# Fitting a minibinder to the helices of FlgN

The bacterial flagellar protein FlgN presents a mixed chemical problem. Its helices form a long strip of nonpolar side chains, interrupted by polar groups and bordered by both kinds of charge. A binder has to cover the greasy surface while finding partners for the polar groups it shields from water.

The target sequence: MEKKLGKLISNLDLQIRKHKSLLSMLNKKLDAVVSQDWKKLQELVEESNPLLAQIRSLEDERVKIVNEIAGDGSISISQLVSMFETDKNDILVRKANELSRIVKEIESLVVQIDTLLKVSLEVIDYTVALLSGNGSSGVLYGTGGREEKSERNIYPLVLNIKA

The starting design, an 89-residue helical minibinder: SRKKDKEEIVDIAMEIIFATGDHRETREAIEKLIKKLRRKNNGGGDLRARVELLELINKSQSFLLKEIQPQLELLKELFEEIEEEKDDD

In silico complex, binder last:
Amino acid sequence: MEKKLGKLISNLDLQIRKHKSLLSMLNKKLDAVVSQDWKKLQELVEESNPLLAQIRSLEDERVKIVNEIAGDGSISISQLVSMFETDKNDILVRKANELSRIVKEIESLVVQIDTLLKVSLEVIDYTVALLSGNGSSGVLYGTGGREEKSERNIYPLVLNIKA
Amino acid sequence: SRKKDKEEIVDIAMEIIFATGDHRETREAIEKLIKKLRRKNNGGGDLRARVELLELINKSQSFLLKEIQPQLELLKELFEEIEEEKDDD
């Protein structure tokens, strides 16, 4: 019992450290999207893969440890501490709460990054359509004539094509 | 507040589905994960489902980058054509 609780605490500590590393990578991803550094963003996405694999392995281990303690690996740490009276309960609750807090920060950053990526793709697609003559004029591409387009419509995309 | 947090993850997954468009395999995987998260909310034990969602979101970011890069290259080509027309005029 004491040895298994120690392994659970160590697992939660490792998960906290790995989730903080993921949080750091997500802040860098956000910076890359804001600066439209798509090559850097791709590198960070690829670097996230082994980190996510480590987190999955730690979570698999946590489930096994909880199953060894309580006969059911699917219960929460809160449920586990309510079933067993140990001097480790306060430590277990604190670490589970810290991990939950970090996961919420991660989810918030993912929303911001996803929103910016979606907007970036929409703006790029719109500018491609305007420059190719598929916009409101419809004549720019197909007739050999030239129509003047307002350069102000494409100015935000021209600022930062770095990929 | 726990229900609110789960709804935010579901909202993120739905936005990824919309943004990826016709990537049927990715869309089906996200839908399965959303259903799994909703079942886990009723039974507790949600840390595993969040790890799976984080992995899927990272994969979706990779797909979005694959959509952005060709459009950036096409945009570059369109700007080069515009500059050539100015020089020839």
């Amino acid at each position: 019992m004491e040895k298994k609780l120690g392994k659970l605490i160590s697992n939660l500590d490792l998960q906290i450290r790995k989730h903080k590393s993921l949080l750091s990578m997500l802040n860098k991803k956000l910076d890359a999207v804001v600066s439209q550094d798509w090559k850097k963003l791709q590198e960070l996405v690829e670097e996230s893969n082994p980190l996510l694999a480590q987190i999955r392995s730690l979570e698999d281990e946590r489930v096994k440890i909880v199953n060894e303690i309580a006969g059911d690996g699917s219960i929460s740490i809160s449920q586990l501490v309510s079933m067993f009276e140990t001097d480790k309960n306060d430590i277990l609750v604190r670490k589970a709460n810290e991990l939950s807090r970090i996961v919420k920060e991660i989810e918030s950053l993912v929303v911001q990054i996803d929103t910016l990526l979606k907007v970036s793709l929409e703006v790029i697609d719109y500018t491609v359509a305007l420059l190719s003559g598929n916009g409101s004029s419809g004549v720019l591409y197909g007739t050999g004539g030239r129509e003047e387009k307002s350069e102000r419509n494409i100015y935000p995309l021209v600022l930062n094509i770095k990929a | 507040s726990r229900k609110k947090d789960k709804e935010e993850i579901v909202d993120i997954a739905m936005e990824i589905i919309f943004a990826t468009g016709d990537h049927r395999e990715t869309r089906e995987a996200i839908e399965k994960l959303i259903k799994k998260l909703r079942r886990k909310n009723n039974g507790g034990g949600d840390l595993r489902a969040r790890v799976e969602l984080l992995e899927l979101i990272n994969k979706s970011q990779s797909f979005l980058l694959k959509e952005i890069q060709p459009q950036l290259e096409l945009l570059k080509e369109l700007f080069e054509e515009i500059e050539e027309e100015k020089d020839d005029d």

All structures and binding effects described here were predicted computationally, not measured. In each trial, a script made several replacements in the current lead, the best design up to that point. Residues belong to the binder unless marked as the target's.

## Along the binder's third helix

Trial 1 combined L64F, L78V and E85I in helix 3, which supplied most of the starting interface. L64 had rested on target L117, L78 had touched target V128, L131 and S132, and E85 had no steady partner. Predicted binding was stronger, and all three replacements were kept. In a shifted pose, F64 reached target W38, L117 and L121, while V78 and I85 made no lasting contact. The larger ring may have filled this nonpolar patch better, though its effect was not isolated.

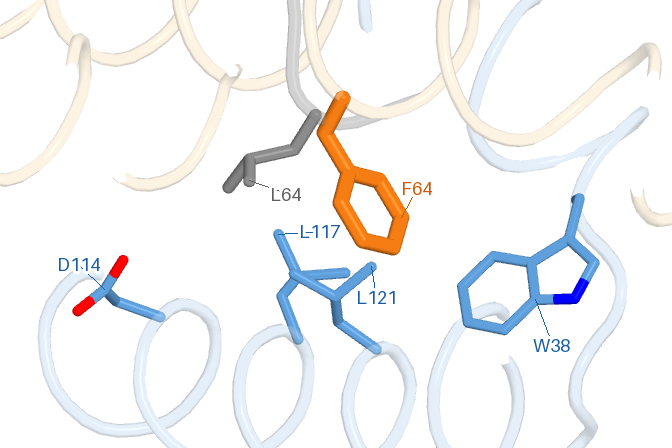
L64F beside target W38, D114, L117 and L121, with the old side chain in gray, the new one in orange and target residues in blue. In every panel, a dashed line is a polar contact in that particular model; the description keeps to bonds found in a majority of the models.

Trial 2 made L47G, N58K and L65I. L47 had leaned on target E59, and L65 on target W38, L41 and Q42. N58 had hydrogen-bonded to target K29, N49 and the backbone of V45. The set was predicted to be very harmful, and no reliable bound arrangement emerged. A lysine near target K29 could bring repulsion, but glycine's tendency to loosen helices may also have mattered.

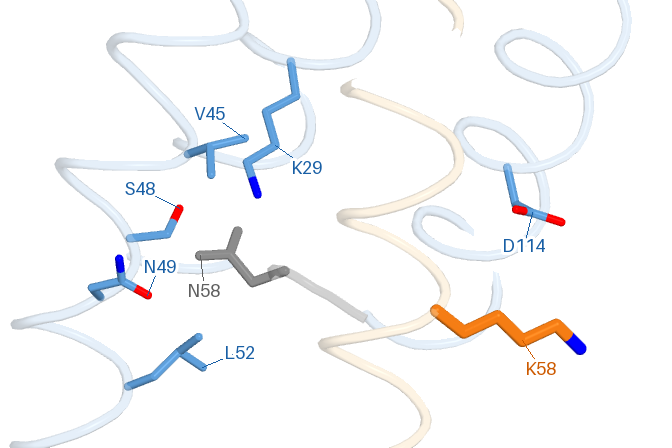
N58K laid onto the earlier pose, near target K29, V45, N49 and L52.

Trial 3 paired L47R with V78I, changing the leucine against target E59 and a valine with no regular partner. Predicted binding was much weaker. The binder could not be placed with confidence, leaving no contacts to explain the loss.

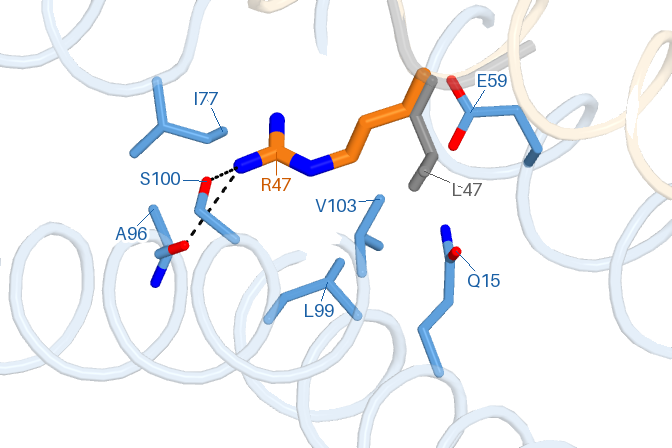
L47R among target residues including Q15, E59, L99 and V103.

Trial 4 introduced I68L and E81S. I68 had sat against target W38 and I124, while E81 only grazed target K162. The pair was computed to be highly unfavorable, with no dependable pose. Leucine and isoleucine differ only in branching, so shape may matter at position 68, although E81S could equally have been responsible.

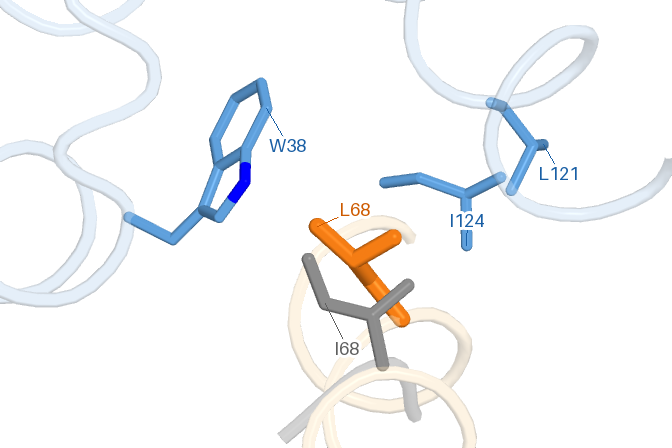
I68L with target W38, L121 and I124.

## The charged rim near the start of helix 3

Trial 5 tested R48S and E77A. R48 had touched target E59 and formed a salt bridge with target D60, but also lay near the positive target R56. E77 had no stable contact. The change was predicted to be neutral and was not kept. S48 hydrogen-bonded to target E59 through both side chain and backbone, which, with the repulsion gone, perhaps offset the lost salt bridge.

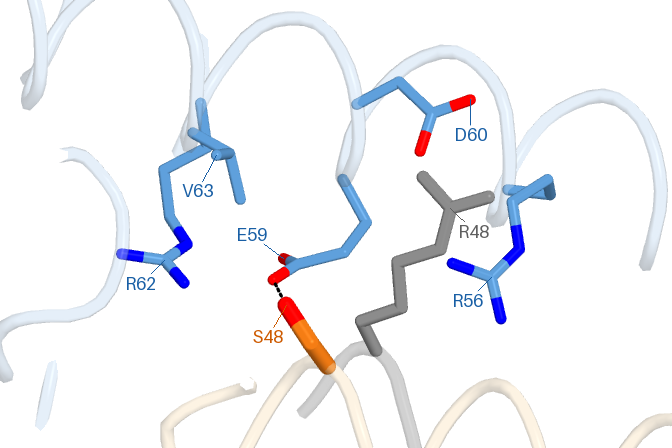
R48S with target R56, E59, D60, R62 and V63.

Trial 6 brought in R27H and R50H. R27, in helix 2, had no steady partner, whereas R50 had formed a salt bridge with target E107. The pair was predicted to be beneficial and entered the current lead. H27 hydrogen-bonded to target D114 and touched target K118. H50 hydrogen-bonded to target H19 and lay against target V103 and I106. Helix 1 also gained nonpolar contacts as the pose shifted, so the benefit may have had several sources.

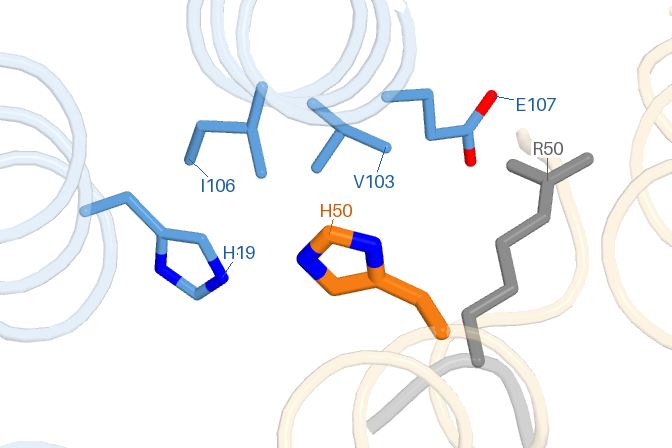
R50H with target H19, V103, I106 and E107.

## The middle of the interface

Trial 7 combined E31V, L53Y and F64M. E31, in helix 2, had paired with target K118 while sitting near the like charge of target D114. L53 had touched target V110, and F64 target W38, L117 and S120. Predicted binding was far weaker. The binder adopted a different pose, with V31 unengaged, Y53 brushing target Q42 and M64 on target L52. Losing a salt bridge and an aromatic contact while adding bulk may have undermined the earlier fit.

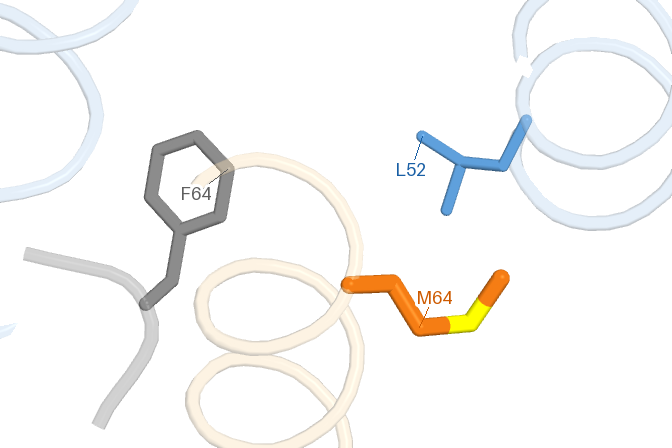
F64M and target L52, with the old binder laid onto the new pose.

Trial 8 made N58M and L65R, replacing the asparagine bonded to target K29, N49 and V45 and the leucine against target W38, L41 and Q42. These were predicted to be strongly deleterious, and no trustworthy pose was found. Either mismatch could account for this: methionine cannot reproduce an amide's hydrogen bonds, and arginine brings charge to a largely nonpolar patch.

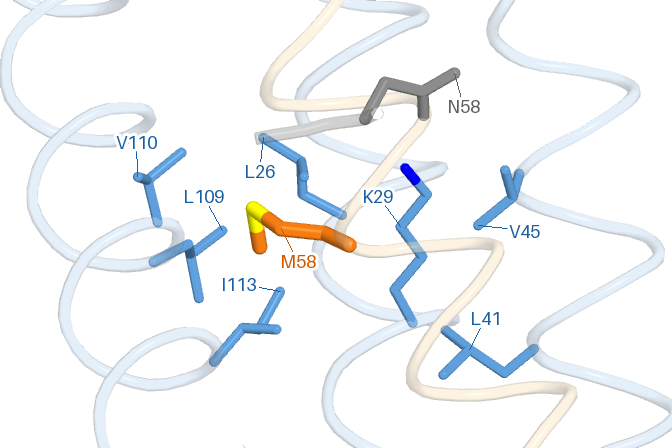
N58M laid onto the earlier pose, near target L26, K29, V45 and I113.

Trial 9 enlarged two neighbors through F64W and L65F. Both old residues had touched target W38, with F64 also on target L117 and S120, and L65 on target L41 and Q42. The result was computed to be unfavorable. F65 kept the same partners, but W64 left target W38 and L117 to lie on target S120, L121 and I124, and N58 lost its bond to the target backbone. The extra bulk probably nudged the helix out of its seat.

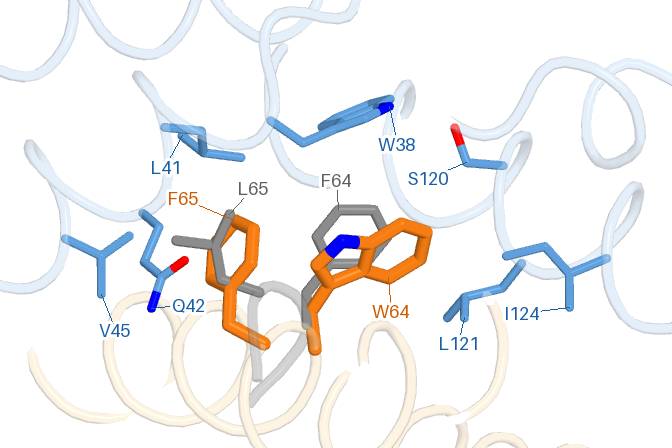
L65F and F64W with target W38, L41, Q42, S120, L121 and I124.

Trial 10 tried H50F, N58R and F79V. H50 had hydrogen-bonded to target H19, N58 had held its polar network around target K29, and F79 had covered target L131. The combination was predicted to be severely harmful, leaving the binder's placement uncertain. As with lysine earlier, a long positive side chain may have been a poor match for target K29, though the other replacements could share the blame.

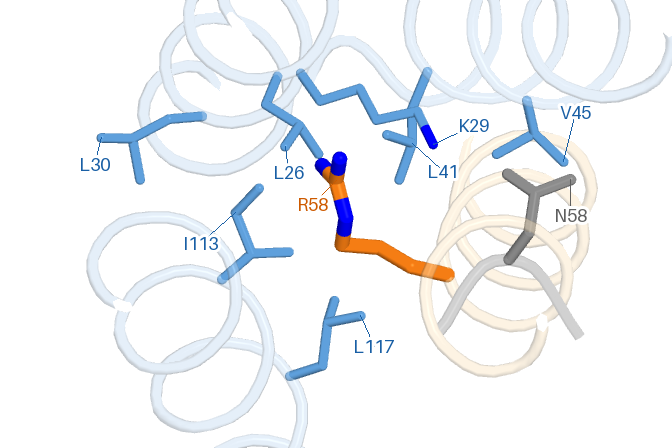
N58R laid onto the earlier pose, near target K29, L41, V45 and L117.

## Both flanks of the long helix

Trial 11 joined R48S to I57Y. R48 still lay among target R56, E59, D60 and V63, and I57 had touched target V110. Predicted binding was stronger, and both were carried forward. S48 again hydrogen-bonded to target E59, Y57 spanned target V110 and D114, and H50 gained a hydrogen bond to target E107. Since R48S had been part of a neutral pair, the broader tyrosine is a plausible contributor, but that comparison involved an earlier lead.

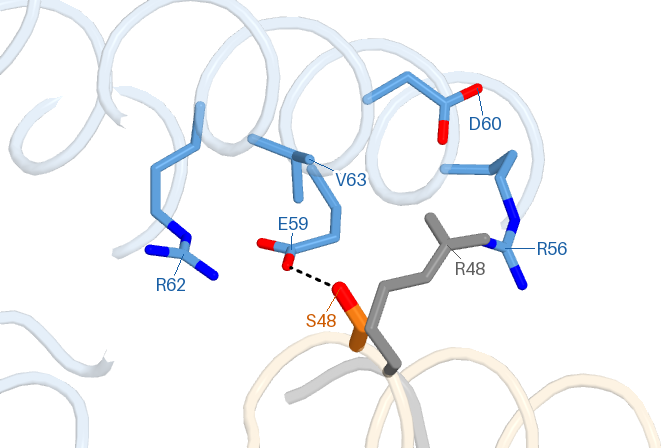
R48S beside target R56, E59, D60 and V63.

Trial 12 made F64G, L72Y and D89R. F64 had lain on target L117, S120 and L121, and L72 on target S120 and I124, while the terminal D89 had no regular partner. The trio was computed to be very unfavorable. None of the new residues held a steady contact, suggesting a heavy cost for giving up nonpolar packing at positions 64 and 72.

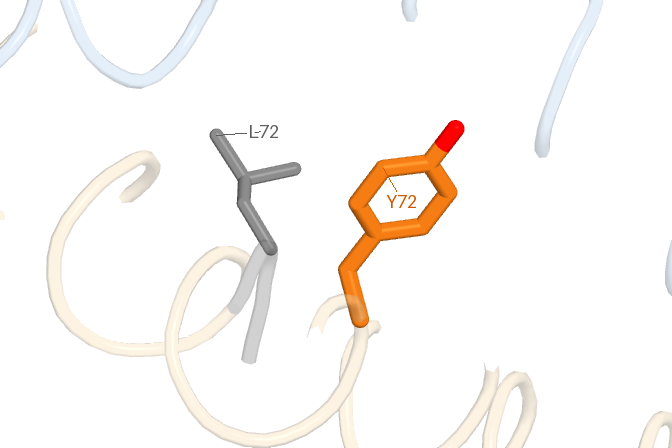
L72Y with the old binder laid onto the new pose and no target residue close enough to draw.

Trial 13 combined A13L, H50K and I82Q. A13, in helix 1, had skimmed target L131, and I82 had no lasting contact. H50 had hydrogen-bonded to target H19 and E107 and touched target V103. The set was predicted to be helpful and became part of the current lead. K50 formed a salt bridge with target E107 while staying against target V103, and L13 and Q82 had no steady partners. Lysine's greasy stem and charged tip may suit this boundary, although L54 also gained contacts with target I106 and V110.

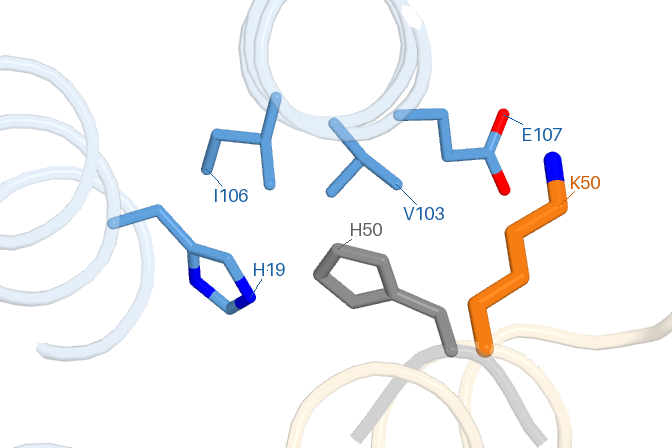
H50K with target H19, V103, I106 and E107.

## The polar residues of helix 3

Trial 14 introduced K32A, V51I and N58H. K32, in helix 2, had been unengaged, and V51 had touched target I55, R56 and E59. N58 had bonded to target K29, N49 and the V45 backbone. Predicted binding was weaker. I51 lost touch with target R56. H58 lay against target V45, S48 and L52 but kept only the hydrogen bond to target N49, so the ring seemed an incomplete substitute for the amide.

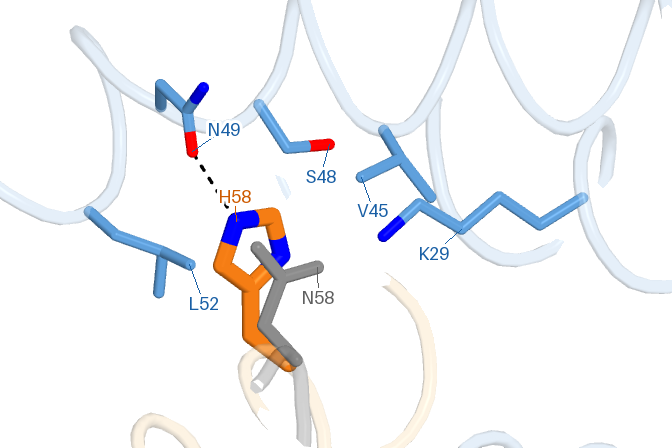
N58H with target K29, V45, S48, N49 and L52.

Trial 15 paired E67K and Q69K. E67 had rested on target L121, and Q69 had no stable partner. The two were predicted to be highly deleterious. K67 still touched target L121 and K69 remained unengaged, while L54 lost target V110 and K35 came near target K118. Added positive charge may have hurt, but these modest contact changes do not explain so large a loss.

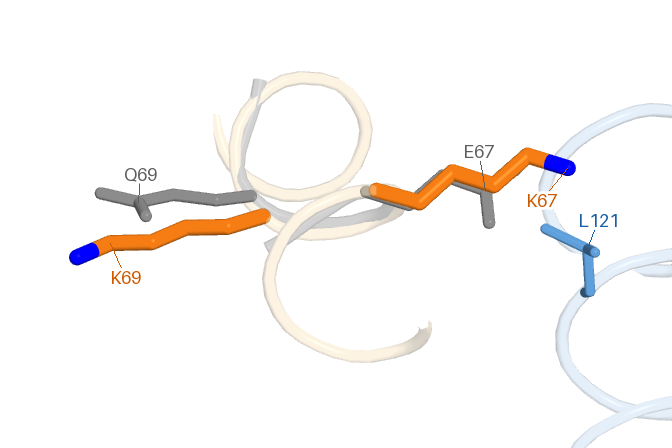
E67K and Q69K with target L121.

Trial 16 put N58H together with Q69K, changing the asparagine bonded to target K29, N49 and V45 and the unpartnered glutamine. Predicted binding was much weaker. H58 again retained only its hydrogen bond to target N49, K69 touched target W38, and F64 lost target L121. Both variants carrying Q69K suffered large predicted losses, which casts suspicion on it without isolating it.

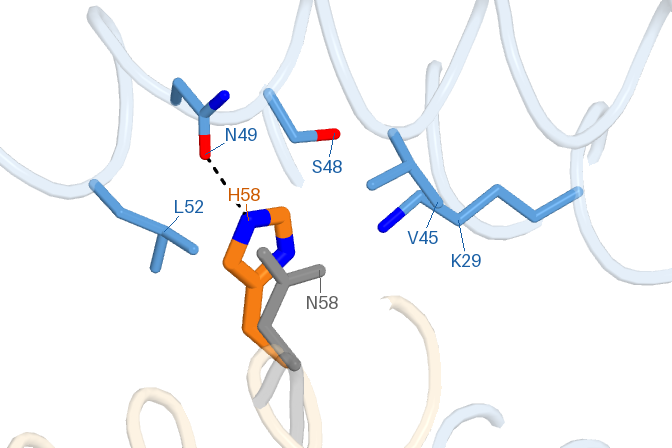
N58H beside target K29, V45, N49 and L52.

Trial 17 tested V10A with N58H. V10, in helix 1, had no steady contact, while N58 had its usual hydrogen bonds. The pair was computed to be unfavorable. A10 reached target I161, but H58 lacked the bonds to target K29 and V45, and R24 lost its salt bridge with target D125. The polar losses probably outweighed the new contacts.

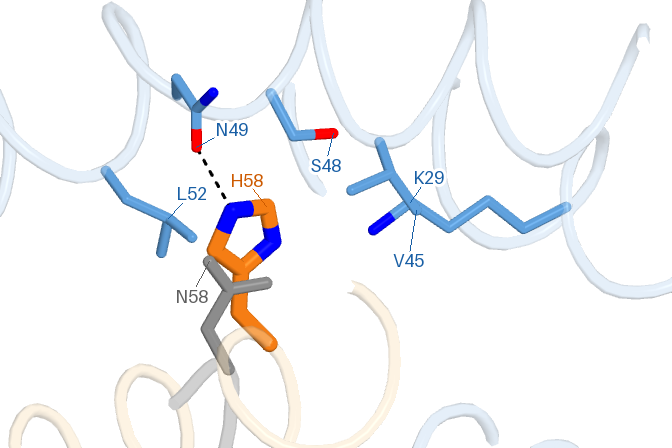
N58H among target K29, V45, S48, N49 and L52.

Trial 18 combined G45L, N58H and Q71H. G45, in a loop, had been unengaged, and N58 had held the same network. Q71 had touched target I124 and V128 and hydrogen-bonded to target D125. The set was predicted to be harmful. L45 found target S100, but H71 lost steady contact and H58 showed the same reduced bonding, again suggesting that new packing did not repay lost hydrogen bonds.

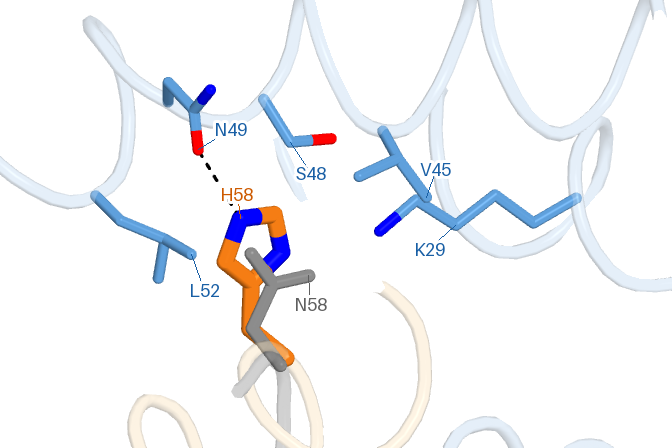
N58H shown with target K29, V45, N49 and L52.

## The whole interface

The best design came from trial 13, and its predicted binding was far stronger than that of the start. It carried A13L, R27H, R48S, R50K (by way of histidine), I57Y, L64F, L78V, I82Q and E85I, and its interface was modelled with confidence.

Its sequence: SRKKDKEEIVDILMEIIFATGDHRETHEAIEKLIKKLRRKNNGGGDLSAKVELLELYNKSQSFFLKEIQPQLELLKEVFEEQEEIKDDD

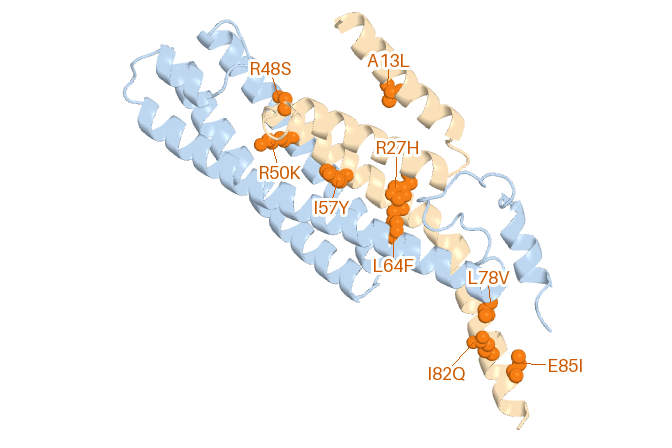
The whole final complex, with the target in pale blue, the binder in pale orange and side chains that differ from the start as orange spheres.

Because replacements always came in groups, preferences at single positions remain inferences. The predictions favor one long helix whose chemistry follows the target's surface. Its nonpolar core has phenylalanine at 64, spanning target W38, L117 and L121, with the aliphatic L65, I68 and L72 also gathered around target W38. V51, L54 and Y57 extend the packing along the helix.

At the polar sites, the predictions favor asparagine at 58, bonding to target K29, N49 and the V45 backbone, and glutamines at 61 and 71 for target K29 and D125. Lysine at 50 suits target V103 and E107, and serine at 48 is enough to engage target E59. From helix 2, R24 and E31 add salt bridges to target D125 and K118.

The clearest thing to avoid is replacing N58, since every variant that did so had weaker predicted binding. The predictions also argue against exchanging F64 for glycine, methionine or tryptophan, disturbing L47, L65 or I68, and placing lysines at 67 and 69.